# Side-chain changes in a minibinder against a prephenate dehydrogenase family protein

The surface covered by the binder comprised a largely hydrophobic β-strand and the helices flanking it, one rich in aromatic residues. It belonged to a prephenate dehydrogenase/arogenate dehydrogenase family protein from a Patescibacteria bacterium, of which the sequence used may represent a single domain.

Target sequence: MKTKQKTPKPLIGIIGGNGKMGMWFKKFFENLGFEILISGTRTTLTNIELAKKADIVIVSVPIQKTIEVIKEVRKNVKKDALL

Starting minibinder, 67 residues: SSRYQLIVAIPSADLSDEAKEALGREIAEALEAARDGDAPIRDFRLRDAERDGNTLWMRFEFEADDD

The two are predicted to dock like this:
Amino acid sequence: MKTKQKTPKPLIGIIGGNGKMGMWFKKFFENLGFEILISGTRTTLTNIELAKKADIVIVSVPIQKTIEVIKEVRKNVKKDALL
Amino acid sequence: SSRYQLIVAIPSADLSDEAKEALGREIAEALEAARDGDAPIRDFRLRDAERDGNTLWMRFEFEADDD
Repeated sequence: MKTKQKTPKPLIGIIGGNGKMGMWFKKFFENLGFEILISGTRTTLTNIELAKKADIVIVSVPIQKTIEVIKEVRKNVKKDALL
Repeated sequence: SSRYQLIVAIPSADLSDEAKEALGREIAEALEAARDGDAPIRDFRLRDAERDGNTLWMRFEFEADDD
């Protein structure tokens, strides 16, 4: 038997999460029991580091930046998940 | 008010395609339920879903107040 829980909830990373909507999503998912990582302009955690750690990646950035951020996420999500 | 996008990627290789879909549905249903309350989001809708290897990508659109 596992010591704490059978399966922990996935870790959610929110890129752009320091904005108004990003902070709302953070609180929303925390209230559902998810653990949240944030990256953005004022964070020490980078988008790349976040993508490597998170089980679920949420992108909430200005639409002009969306393509660049998505490309970074595709290349850097957990390597095991690419299989 | 303005329209926004939310991009959700579920890259875990430990989850089957069915489990990823179920997780995505759970997230979408929770957000739709928040829409019915005092949440700032409206018209939350899945617009696109794409598989890229083991990663499920979902693009949602919604409306929210700018203030």

The binder's first strand paired with the target strand at V57 and V59, while its first helix lay against target W24, F25, F28 and F29. On the other flank, binder W57 rested on target I70, V73 and R74. All structures and effects on binding were computational predictions, not laboratory measurements. Each trial modified the working design, the best obtained up to that point, and was compared with it.

## Trial 1: L23I and I27T

Together, L23I and I27T were predicted to be harmful. In the binder's first helix, L23 had contacted target P10 and I56, and I27 had contacted target F29 and I56. The variant could not be placed reliably. Reshaping one side chain and making the other smaller and polar may have loosened this hydrophobic patch.

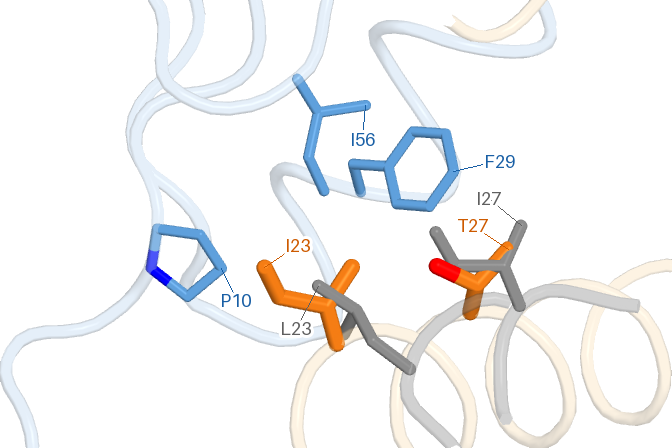
L23I and I27T near target P10, F29 and I56, with old side chains in gray, new ones in orange and target residues in blue. Each close-up shows one of several predicted models, with close polar atoms joined by dashes; the discussion ignores those that don't recur across predictions.

## Trial 2: S12A and A13P

The loop changes S12A and A13P came out ahead in the prediction and were carried forward. Binder residue 12 only grazed target D55 in either form. Residue 13 exchanged target A81 for K78, K79 and D80, and binder N54 gained a hydrogen bond to target D80. Proline may have stiffened the loop in a useful shape, although neither change was tested alone.

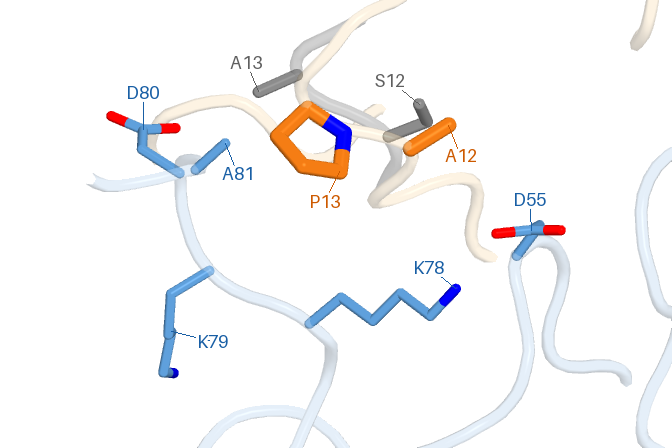
S12A and A13P beside target D55 and K78 through A81.

## Trial 3: A9P and D36S

Combining A9P with D36S was predicted to be severely damaging. Binder A9 had paired through its backbone with target V57, whereas D36, in the first helix, had no consistent partner. No dependable binding mode emerged. Proline lacks an amide hydrogen and fits poorly within strands, making A9P the likelier, though unproven, cause.

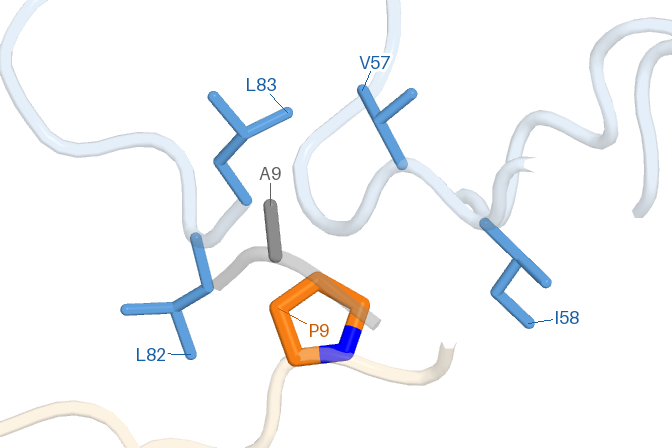
A9P with target V57, I58, L82 and L83.

## Trial 4: I10V and N54H

The variant bearing I10V and N54H fell behind in the prediction. In the binder's first strand, I10 had rested against target I56, but the shorter valine merely brushed target D55. Histidine at loop position 54 did not retain the hydrogen bond to target D80. Either loss could have contributed.

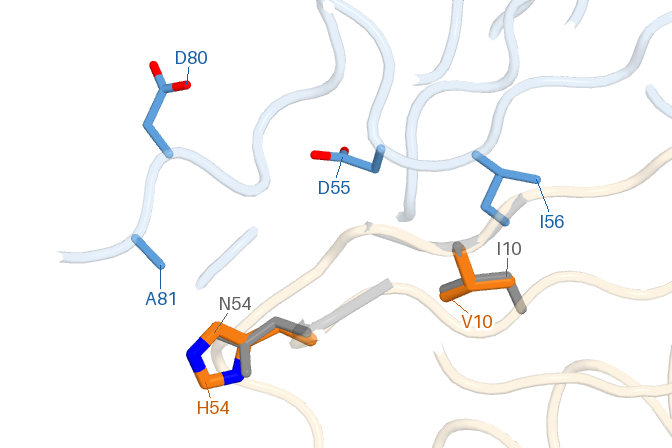
I10V and N54H near target D55, I56, D80 and A81.

## Trial 5: I10V

I10V alone was also predicted to be harmful. Valine made only marginal contact with target D55 and I56, and binder N54 lost its bond to target D80 despite being unchanged. Isoleucine's additional carbon probably helped it reach target I56, and N54H was not needed to produce a setback.

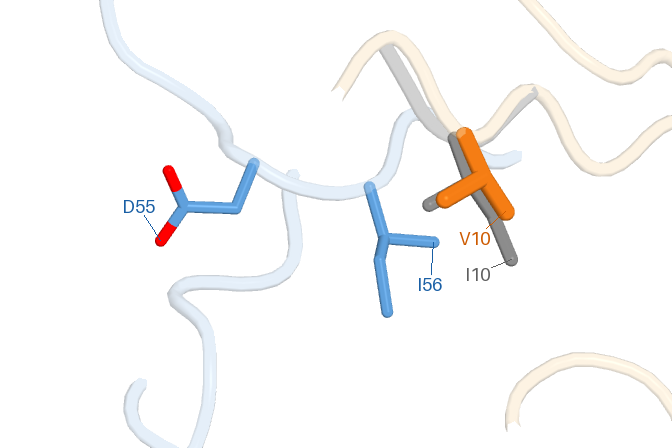
I10V beside target D55 and I56.

## Trial 6: A9V and A30I

A9V with A30I was predicted to be tolerated, without advantage, so the working design was retained. Valine preserved the backbone bond to target V57 and added packing against V57 and V73, suggesting that position 9 had room for a larger strand-compatible residue. In the binder's helix, I30 kept alanine's contact with target F28 and also reached L32. These additional contacts brought no evident benefit.

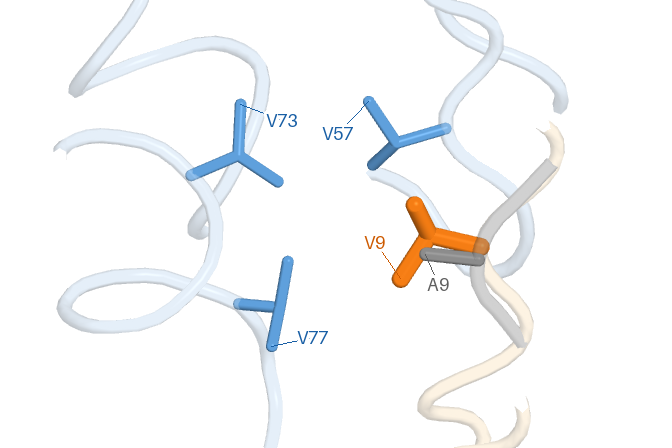
A9V with target V57, V73 and V77.

## Trial 7: L31Y

The single change L31Y came out far behind in the prediction. From the binder's first helix, leucine had nestled among target F25, F28 and F29; with tyrosine, the binder's position became uncertain. The larger, hydroxyl-bearing ring was probably a poor fit for this nonpolar cluster.

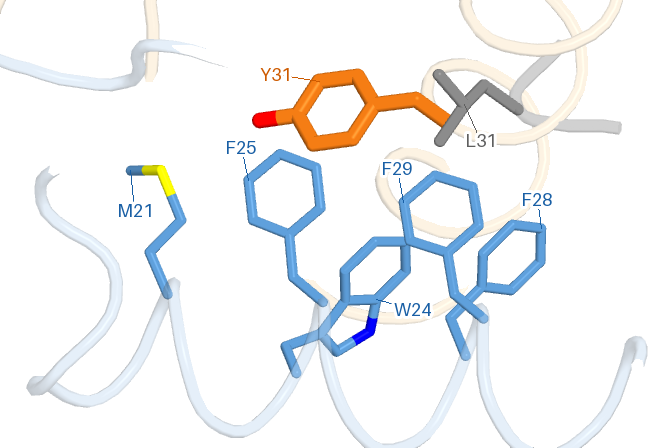
L31Y among target M21, W24, F25, F28 and F29.

## Trial 8: Q5M and L6R

Introducing Q5M and L6R into the first strand was predicted to be highly damaging. Binder Q5 had only skimmed target V59 and T66, whereas L6 had packed against target F25 and I58. The resulting complex was too uncertain to interpret. Placing a charge against hydrophobic residues was a plausible cause, although Q5M could not be excluded.

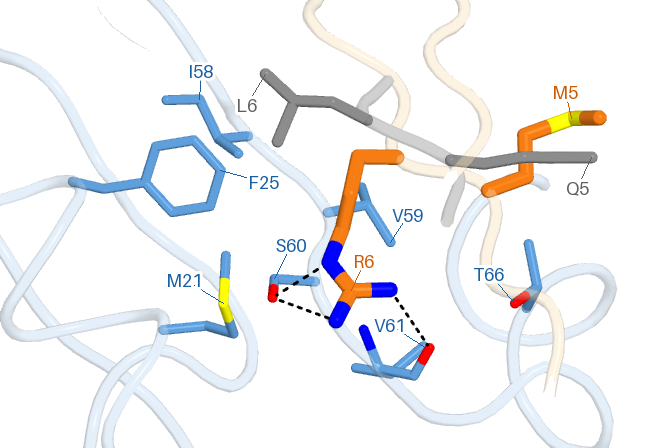
Q5M and L6R near target F25, I58, V59 and T66.

## Trial 9: P11S

P11S was predicted to be advantageous and entered the working design. Just beyond the binder's first strand, proline had touched target D55 and V77. Serine contacted target V77 and K78 and hydrogen-bonded to the D55 backbone through both its own backbone and its side chain. Binder A12 also paired with target D55. Removing proline apparently extended the strand pairing, outweighing the lost contacts of binder I27 with target I56 and binder N54 with target D80.

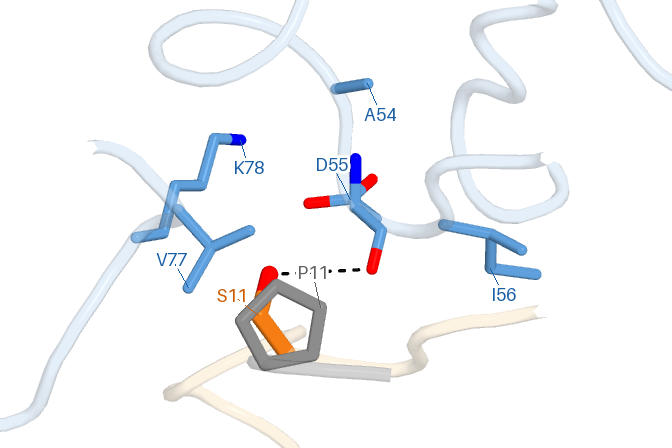
P11S with target D55, I56, V77 and K78.

## Trial 10: Y4L and Q5N

The first-strand pair Y4L and Q5N was predicted to be helpful and was adopted. Binder residue 4 moved from target M21 to V61 and P62. Where glutamine had contacted target I63, asparagine paired with the V61 backbone and hydrogen-bonded to T66. Binder R3 also gained a backbone bond to target I63. Longer strand pairing probably compensated for losses elsewhere, including the side-chain bond of binder S11, but neither change could be credited separately.

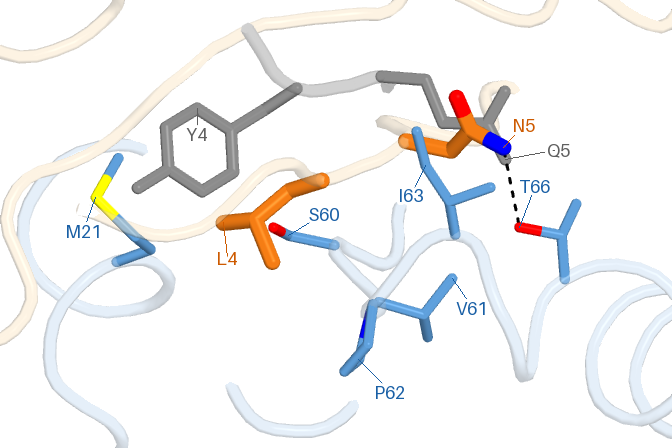
Y4L and Q5N near target M21, V61, P62, I63 and T66.

## Trial 11: D52E

D52E, in the binder's second strand, came out level in the prediction and was not kept. Both acids formed a salt bridge with target R74, and glutamate also packed against it. Either side-chain length therefore seemed adequate.

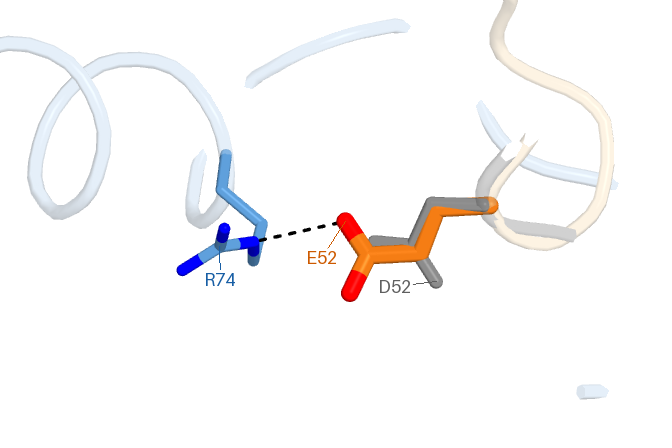
D52E beside target R74.

## Trial 12: D66E

D66E was predicted to be harmless but offered no gain, leaving the working design unchanged. Near the binder's C-terminus, either residue scarcely reached target K20, consistent with a peripheral position insensitive to a conservative change.

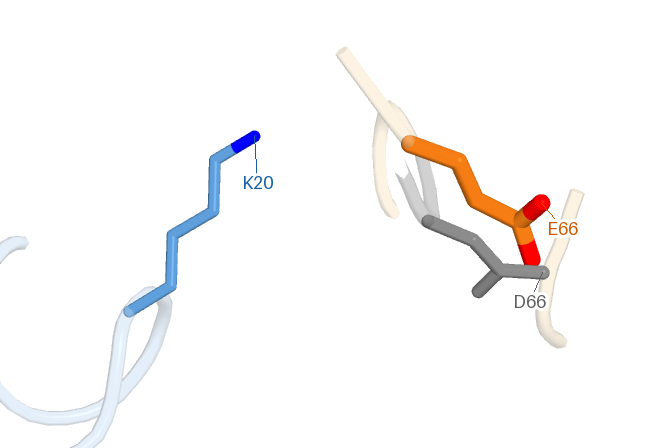
D66E beside target K20.

## Trial 13: L15P

With L15P, the binder came out behind in the prediction. Neither residue at this loop position contacted the target consistently, so direct contacts did not explain the result. Amid gains and losses elsewhere, the backbone bond between binder R3 and target I63 disappeared, suggesting an indirect effect of the constrained loop.

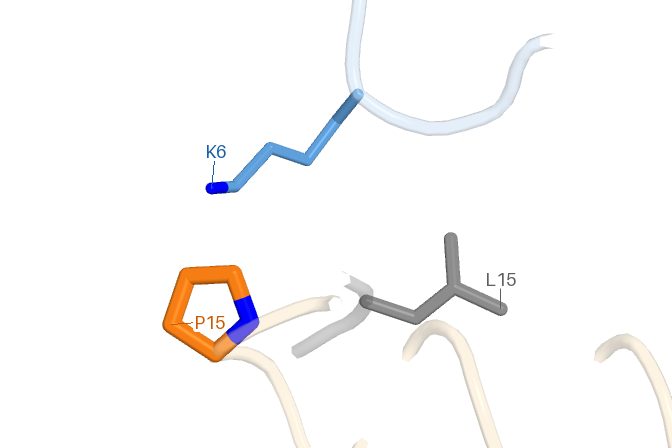
L15P near target K6, with the earlier binder superimposed on the new pose.

## Trial 14: L6Y and E61Y

Jointly, L6Y and E61Y were predicted to be very harmful. Tyrosine at binder position 6 kept target F25, reached M21 and hydrogen-bonded to S60, but lost I58. In the binder's third strand, residue 61 no longer contacted target I63. Binder R3 and N5 also lost their backbone pairing. The bulky rings may have displaced this end of the first strand, with their individual roles unresolved.

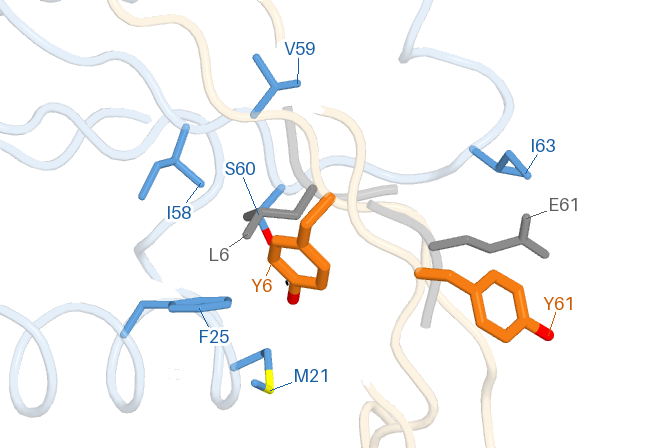
L6Y and E61Y with target M21, F25, I58, S60 and I63.

## Trial 15: L31M and E61V

L31M with E61V placed the variant far behind in the prediction. Methionine remained against target F25 and F28 but exchanged W24 for F29. Valine lost glutamate's contact with target I63, and binder R3 again lost its bond to that residue. The recurrence suggested that binder E61 supported this end of the interface, although the flexible methionine might also have fitted less well than leucine.

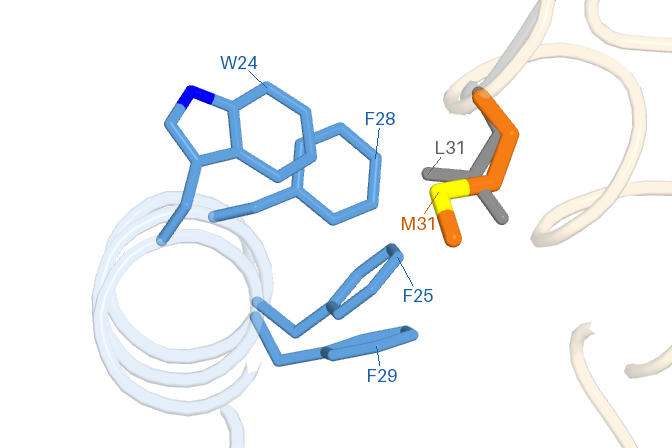
L31M among target W24, F25, F28 and F29.

## Trial 16: F44L

F44L was predicted to be neutral and was not adopted. Neither side chain at this binder loop position had a persistent target partner, and the contacts gained and lost elsewhere had no clear net effect.

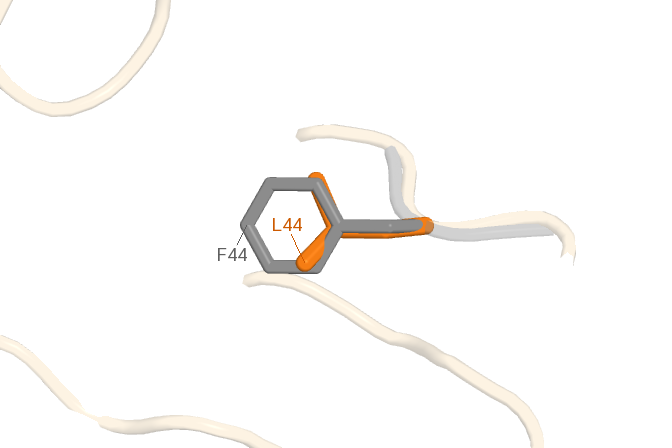
F44L, with no target residue near enough to be drawn.

## The resulting design and its interface

The best design overall arose in trial 10 and carried Y4L, Q5N, P11S, S12A and A13P. It came out far ahead of the starting binder in the prediction, with a confidently modelled interface.

Final sequence: SSRLNLIVAISAPDLSDEAKEALGREIAEALEAARDGDAPIRDFRLRDAERDGNTLWMRFEFEADDD

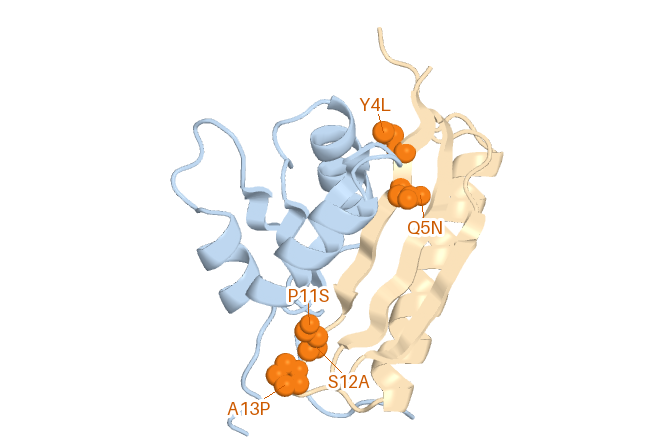
The final complex, with the target in pale blue, the binder in pale orange and side chains differing from the start as orange spheres.

Above all, the predictions favored extended backbone pairing between binder residues 3 to 12 and target D55 to I63. Along this stretch they preferred leucine and asparagine together at positions 4 and 5, leucine at 6 against target F25 and I58, isoleucine over valine at 10, and serine over proline at 11, followed by the alanine and proline pair at 12 and 13.

On the flanks, they favored retaining aliphatic L23, I27 and L31 in the binder's helix, facing the target's aromatic patch. Binder W57 and F62 supplied further packing but were never varied. Either acid at binder position 52 suited target R74, and binder E61 appeared worth preserving, although it was changed only in pairs.

The predictions argued against tyrosine at binder position 31 and proline at 15 and, on the weaker evidence of paired changes, against proline at 9, arginine or tyrosine at 6, and methionine at 31. Added hydrophobic contact did not by itself ensure a predicted gain.